Designing a minibinder against the Helicobacter ATP synthase epsilon chain

This site on the Helicobacter ATP synthase epsilon chain mixes aromatic and aliphatic side chains with polar and charged ones, spread over strands and loops. A binder must shield the greasy groups from water without stranding the polar ones. All structures and binding effects here are predictions from evaluating modelled interfaces, not measurements.

Target: MEEMKVNITTPEGTIFDQEATSVTLPGIDGEFGVQYNHCDLVTLLKGGVIEIIKNDGAVELVAIDWGYAKVNAHSVDILAHGASALCGDVAQNLAKAKELLQKASMDNIGIASALYKLDKSANKA

Starting binder, 68 residues: SKRKLSEKEIDELIEEVKEKFKDELEKNPGLGSQETRVLIFKYLREFAEKNGVEKRDAFFVGVLILFN

Co-folded model of the target and the binder:
Amino acid sequence: MEEMKVNITTPEGTIFDQEATSVTLPGIDGEFGVQYNHCDLVTLLKGGVIEIIKNDGAVELVAIDWGYAKVNAHSVDILAHGASALCGDVAQNLAKAKELLQKASMDNIGIASALYKLDKSANKA
Amino acid sequence: SKRKLSEKEIDELIEEVKEKFKDELEKNPGLGSQETRVLIFKYLREFAEKNGVEKRDAFFVGVLILFN
């Protein structure tokens, strides 16, 4: 089994620490995807939504205002300045995610894309 | 109203924090333990508040330390 370990941490603690098959990251130069055995890189993340496809096919979304990612063949480690995951109280967490994205230093197209993904996820319930 | 850290100040702060948390970081290769990560960011936040440093710079120093 070739599984990728994904960690998202903020100064207040860990937001996500699970295995995944795929992660989409809001890189400074555009969104990019990571799967197992990706080449090594360290890059800046702009405000946006991290999309995680877990091993069971479930999708998790985490909004960040900005941060950094370190990618290895078997792991993705994300240090985010601020983050909000869509789990638990979905309505409250969606509101927090939208507030975080609107405060993030990102262009209008990036904000619109992130908000679309969050609204789509929340409405699929 | 807040100031940026110079490269020299960043290097000095990295070494200070790495020495302060040396044993904890050696016990947990990579990002350190969750407790250690929180303590490092707390230390850096307190440093930034005391010295009038932008929060963005304090966070960046934490990233440099943890991503070693």

Every mutation is in the binder and is made on the baseline, the best design so far.

Mutant 1. What follows from F to M at position 59 and F to E at position 60? Binder F59 packs against target P11, W66, Y68, L79, A80 and H81, and F60 against target Y68. Result: The pair is predicted to be tolerated, and the baseline stays. M59 keeps target P11, W66 and H81, while E60 only grazes Y68. Binder R37 gains a salt bridge to target D77, perhaps offsetting lost packing.

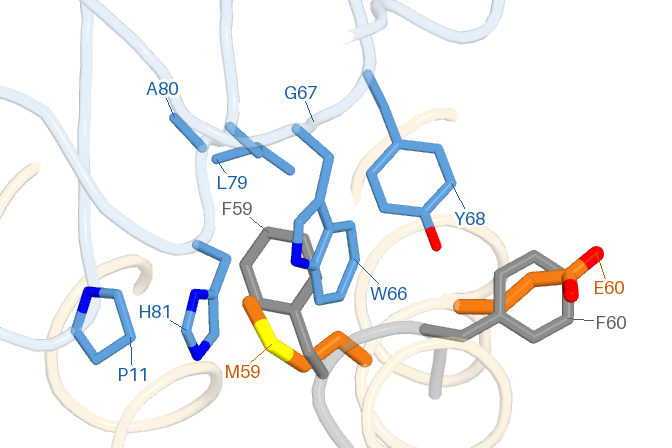
F to M at position 59 and F to E at position 60 near target W66 and Y68, with old side chains gray, new ones orange and target residues blue. Throughout, dashed lines are the polar contacts of just the one model drawn; the description keeps to bonds found in a majority of the models.

Mutant 2. What does R to Q do at position 56, where arginine rests on target W66? Result: The modelled interaction gets weaker. Q56 still touches W66, so the contacts offer no explanation, though a positive charge may suit the aromatic ring better.

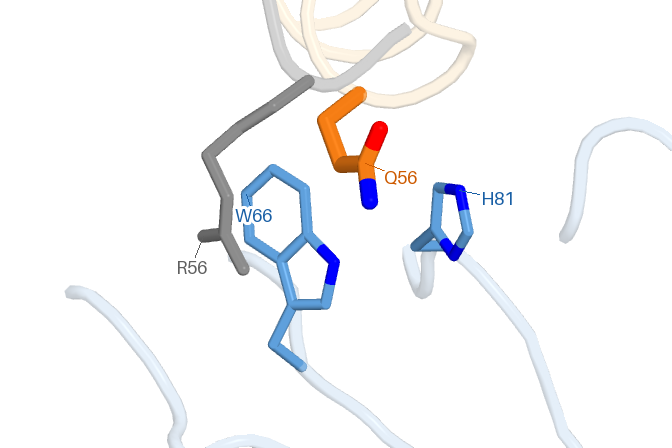
R to Q at position 56, with target W66 and H81.

Mutant 3. How do F to K at position 41, F to Y at position 59 and V to F at position 63 fare? The old residues cover target P11, Y68 and L79, among others. Result: Predicted affinity decreases sharply, and no reliable binding arrangement emerges. Added charge and bulk may disrupt this nonpolar patch, but no single mutation can be blamed.

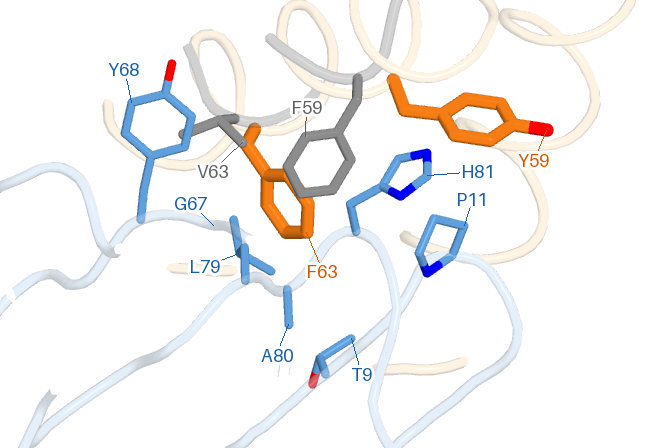
F to Y at position 59 and V to F at position 63, laid onto the earlier pose near target P11, Y68 and L79.

Mutant 4. What if Q to L at position 34 accompanies F to M at position 59? Binder Q34 hydrogen-bonds to target T14, and F59 spans the patch around target W66. Result: The calculation favors the pair, which becomes the baseline. L34 packs on target N7 and D17, and M59 on P11, W66 and H81. Binder V38 reaches target T9, and R37 again pairs with target D77. Better seating of the second helix may help, though neither mutation is tested alone.

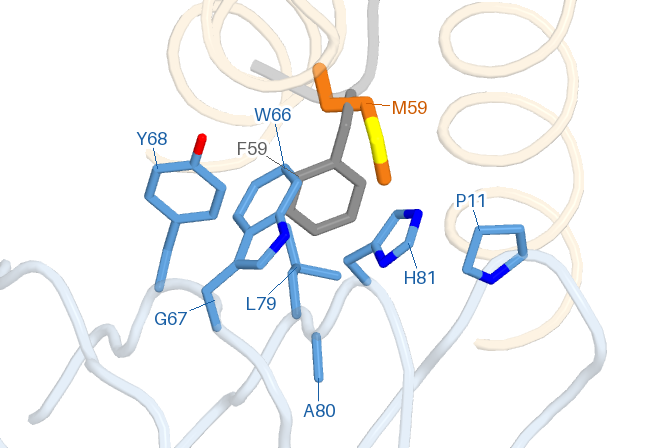
F to M at position 59, with target P11, W66 and H81.

Mutant 5. What comes of F to M at position 67? This loop phenylalanine packs on target Y68, A69, K70, D77 and L79, with a backbone hydrogen bond to K70. Result: It is predicted to be severely damaging. M67 loses only D77, while binder F41 leaves target Y68. A flexible chain probably fills this space less well than a flat ring.

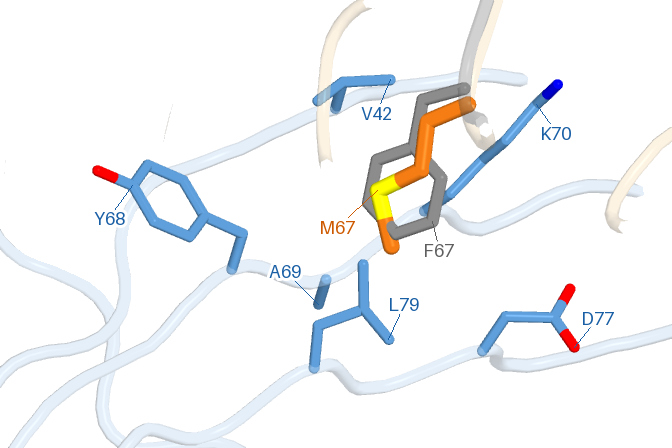
F to M at position 67, with target Y68, K70, D77 and L79.

Mutant 6. What about K to R at position 55 with R to E at position 56? Both old residues lean on target W66, and R56 also makes a backbone hydrogen bond to target Y68. Result: The calculation strongly disfavors them and finds no dependable pose. Charge reversal beside the tryptophan is a plausible cause, in line with mutant 2.

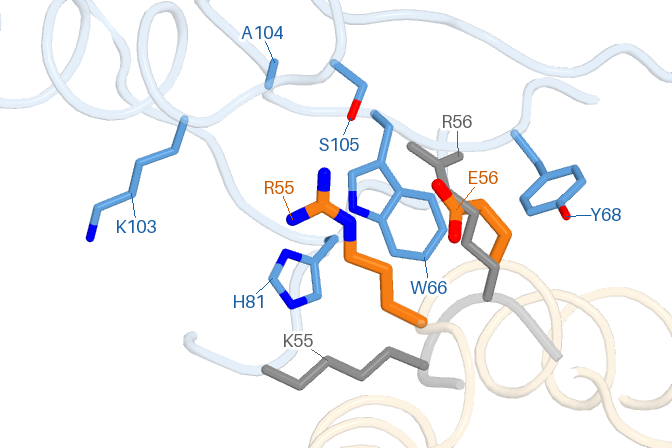
K to R at position 55 and R to E at position 56, with target W66, Y68 and H81.

Mutant 7. How does the binder respond to L to N at position 34, M to V at position 59 and N to V at position 68? L34 touches target N7 and D17, M59 touches P11, W66 and H81, and the binder's N68 brushes target K70. Result: Predicted affinity decreases. N34 hydrogen-bonds to target N7 and D17, V59 reaches only W66 and Y68, and binder V68 has no lasting partner. The new bonds may not repay the lost packing.

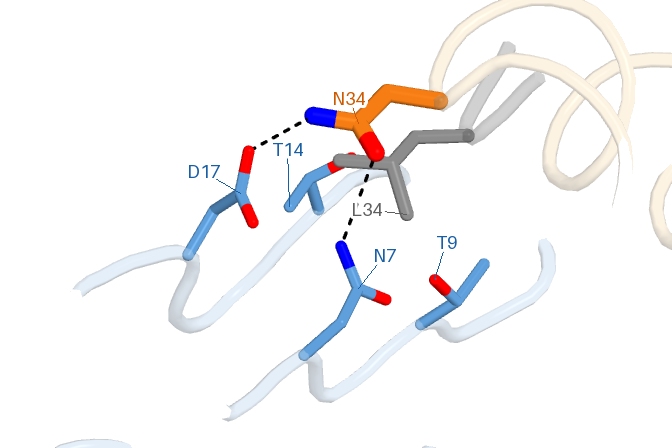
L to N at position 34, with target N7 and D17.

Mutant 8. What happens with L to P at position 34 and F to E at position 60? The leucine lies against target N7 and D17, the phenylalanine against Y68. Result: The modelled interaction gets weaker. Both replacements merely skim the target. Since E60 appears in a tolerated mutant, suspicion falls on proline, which can distort a helix.

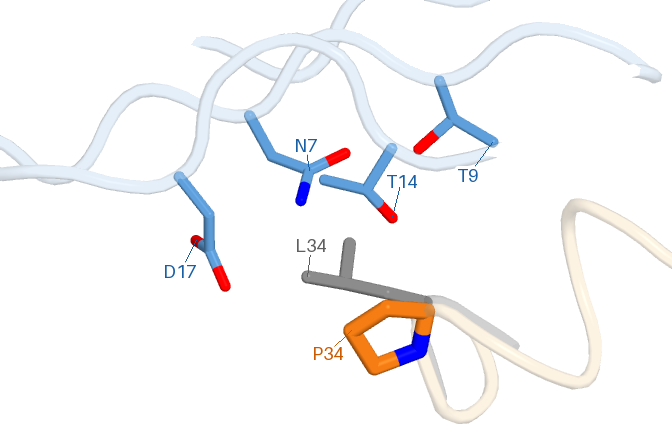
L to P at position 34, with target N7, T9, T14 and D17.

Mutant 9. Where do V to E at position 38, K to R at position 55 and F to L at position 67 lead? Binder V38 covers target T9, P11 and G13, K55 touches W66, and F67 lies between Y68 and L79. Result: The set is predicted to be highly damaging, leaving no trustworthy pose. Burying a carboxylate and removing a ring could both contribute.

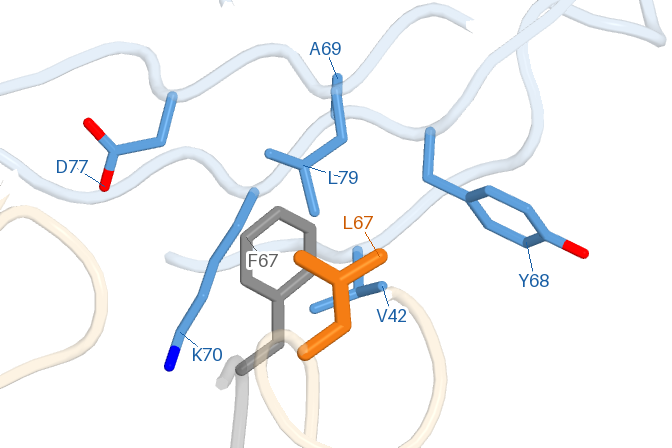
F to L at position 67, with target Y68, K70 and L79.

Mutant 10. What does F to L at position 67 do alone, at the ring's contact with target Y68, A69, K70, D77 and L79? Result: Predicted affinity decreases steeply. L67 retains only K70 and L79 and loses the backbone hydrogen bond. As with methionine, being nonpolar is apparently not enough.

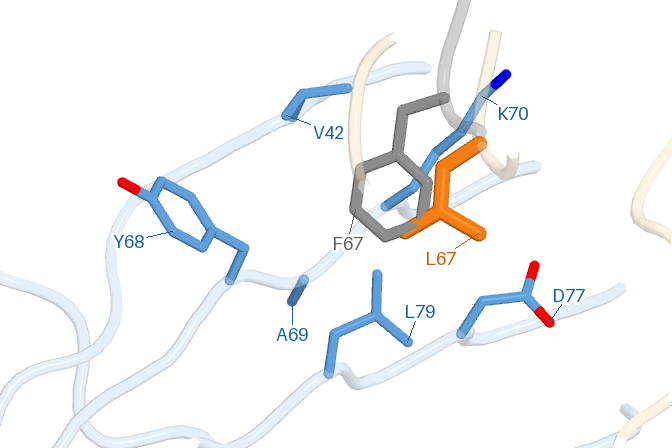
F to L at position 67, with target A69, K70, D77 and L79.

Mutant 11. What is the effect of G to A at position 62, a third-helix residue with no regular target contact? Result: It is predicted to be advantageous and joins the baseline. A62 just reaches target L79, while binder L31 gains target K70 and binder F41 gains target T10. Alanine favors helices more than glycine does, so it may steady the binding surface.

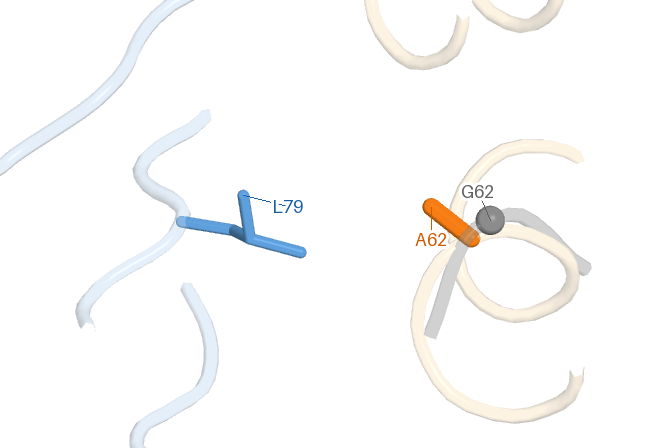
G to A at position 62, with target L79.

Mutant 12. How do L to G at position 31, F to L at position 41 and R to F at position 45 combine? Loop residue L31 touches target K70 and D77, and F41 touches T10, P11, Y68, L79 and A80. R45 packs on target P11 and forms a salt bridge with E12. Result: The modelled interaction gets stronger, and all three are carried forward. G31 makes no steady contact, L41 covers target T9, T10 and P11, and F45 spans P11, W66 and H81. Binder M59 now reaches target Y68 and L79, and K55 hydrogen-bonds to target H81. The gain may come from this joint repacking.

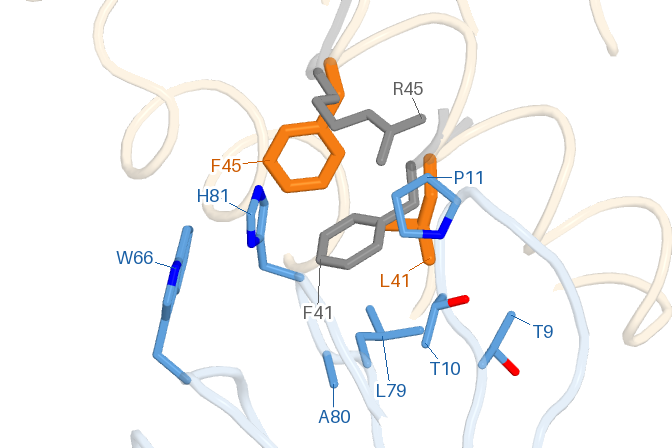
F to L at position 41 and R to F at position 45, with target P11, W66 and H81.

Mutant 13. What follows from L to S at position 34, R to Q at position 56 and F to Y at position 67? The old residues meet target N7 and D17, W66, and the surface around K70, respectively. Result: The trio is predicted to be tolerated but is not kept. S34 hydrogen-bonds to target N7 and T14, and Q56 stays on W66. Y67 preserves the ring's contacts, adding target V42 and hydrogen bonds to the backbone of Y68, D77 and L79. These may offset a cost from Q56.

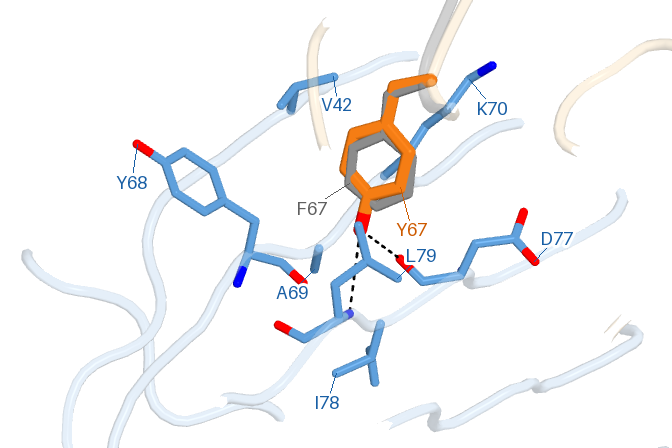
F to Y at position 67, with target V42, Y68, D77 and L79.

Mutant 14. What does F to W do at position 47, a second-helix residue without a steady target partner? Result: Predicted affinity is essentially unchanged, and the baseline stands. W47 also stays clear of the target, which probably explains the indifference.

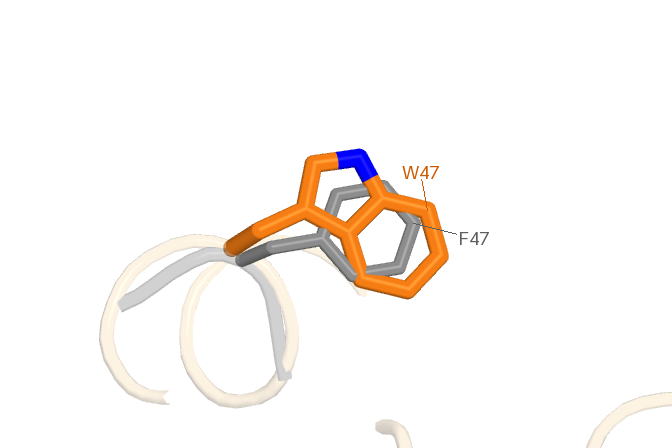
F to W at position 47, with no target residue close enough to draw.

Mutant 15. What about K to R at position 55, M to F at position 59 and F to L at position 67? Binder K55 meets target W66 and H81, M59 covers W66, Y68, L79 and A80, and F67 adjoins K70. Result: The calculation disfavors the set. R55 keeps only target H81. F59 adds target G67 and H81, but L67 loses A69, D77 and the backbone bond to K70. The missing ring is the likeliest culprit.

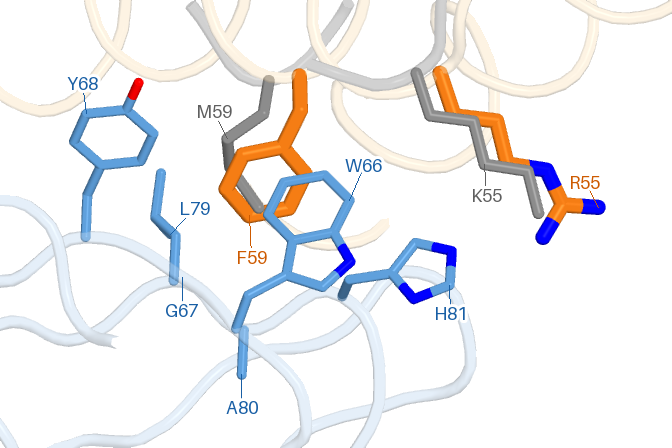
M to F at position 59 and K to R at position 55, with target W66 and H81.

Mutant 16. How do L to F at position 41, F to L at position 45 and L to E at position 66 fare? Binder L41 covers target T9, T10 and P11, F45 covers P11, W66 and H81, and L66 touches L79. Result: The modelled interaction gets much weaker. The binder shifts, with F41 moving toward target W66 and L45 leaving P11. Binder E66 forms a salt bridge with target K70, which seemingly cannot compensate for the displaced packing.

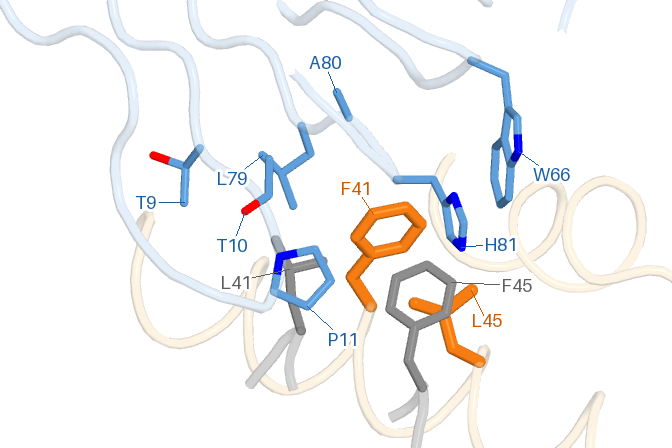
L to F at position 41 and F to L at position 45, with target P11, W66 and H81.

Mutant 17. What comes of L to F at position 34, L to V at position 41 and K to A at position 42? These residues line target N7, D17 and the stretch from T9 to P11. Result: Predicted affinity decreases greatly. F34 and A42 lack steady contacts, V41 touches target W66 instead, and binder R37 loses its hydrogen bond to target N7. The second helix appears to lose its fit.

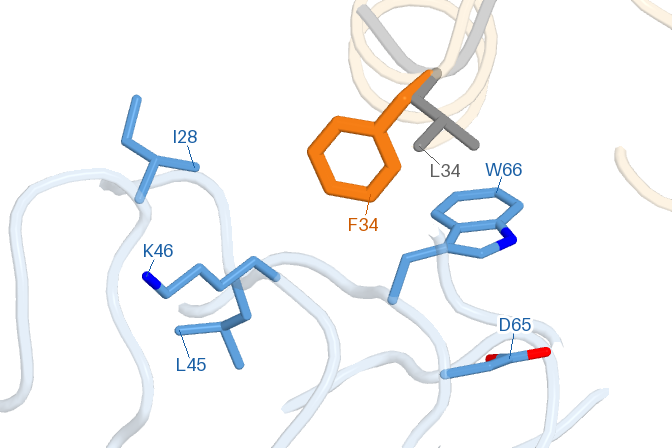
L to F at position 34, with the old binder laid onto the new pose near target I28, L45 and W66.

Mutant 18. What if M to F at position 59 and F to L at position 67 come without a change at 55? The old residues together cover target W66, Y68, K70, L79 and their neighbors. Result: The pair is predicted to be damaging. F59 adds target G67, but L67 loses A69 and D77, and binder F45 and K55 leave target W66. R55 is thus not needed for a decline like that of mutant 15.

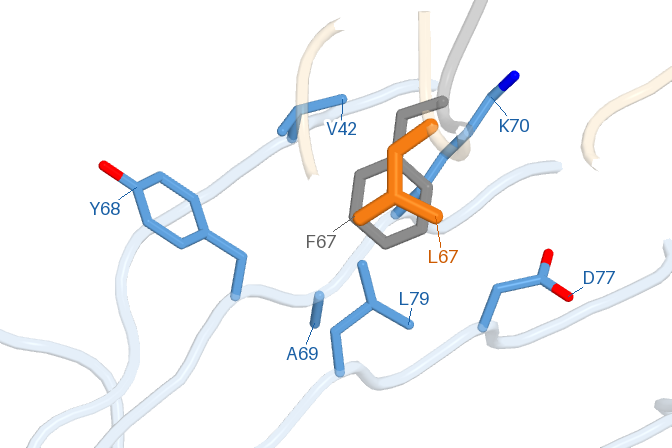
F to L at position 67, with target Y68, K70 and L79.

The best design overall is mutant 12, which includes the mutations of mutants 4 and 11. The calculation favors it far above the start and models its interface with confidence.

Final binder: SKRKLSEKEIDELIEEVKEKFKDELEKNPGGGSLETRVLILKYLFEFAEKNGVEKRDAMFVAVLILFN

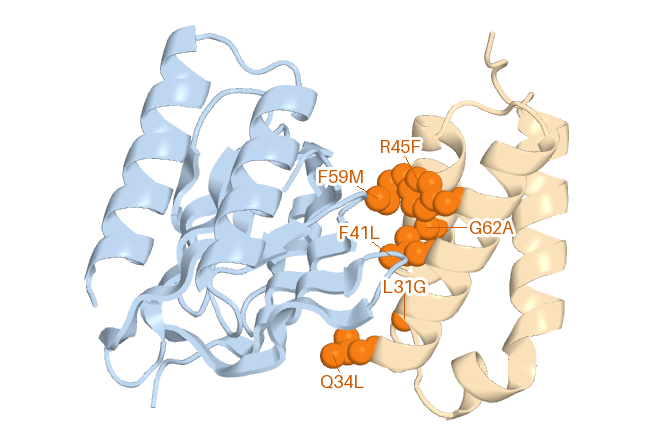
The final complex, with the target pale blue, the binder pale orange and side chains that differ from the start as orange spheres.

The predictions favor a binder that covers target P11, W66, Y68 and L79 with well-fitted nonpolar side chains. The clearest preference is an aromatic ring at binder position 67: phenylalanine, or possibly tyrosine. Binder L41, F45 and M59 share the central patch, and L34 and V38 cover the target's N7 to G13 stretch, though these are supported only in combination. Helix-forming alanine is favored over glycine at 62.

At the edges, the favored binder has R37 pairing with target D77 and N7, K55 meeting target H81, and a positive R56 against target W66. The predictions argue against leucine or methionine at 67 and loss of the arginine at 56. More tentatively, they disfavor proline at 34, charges at 38 or 41, and trading packing for extra polar contacts.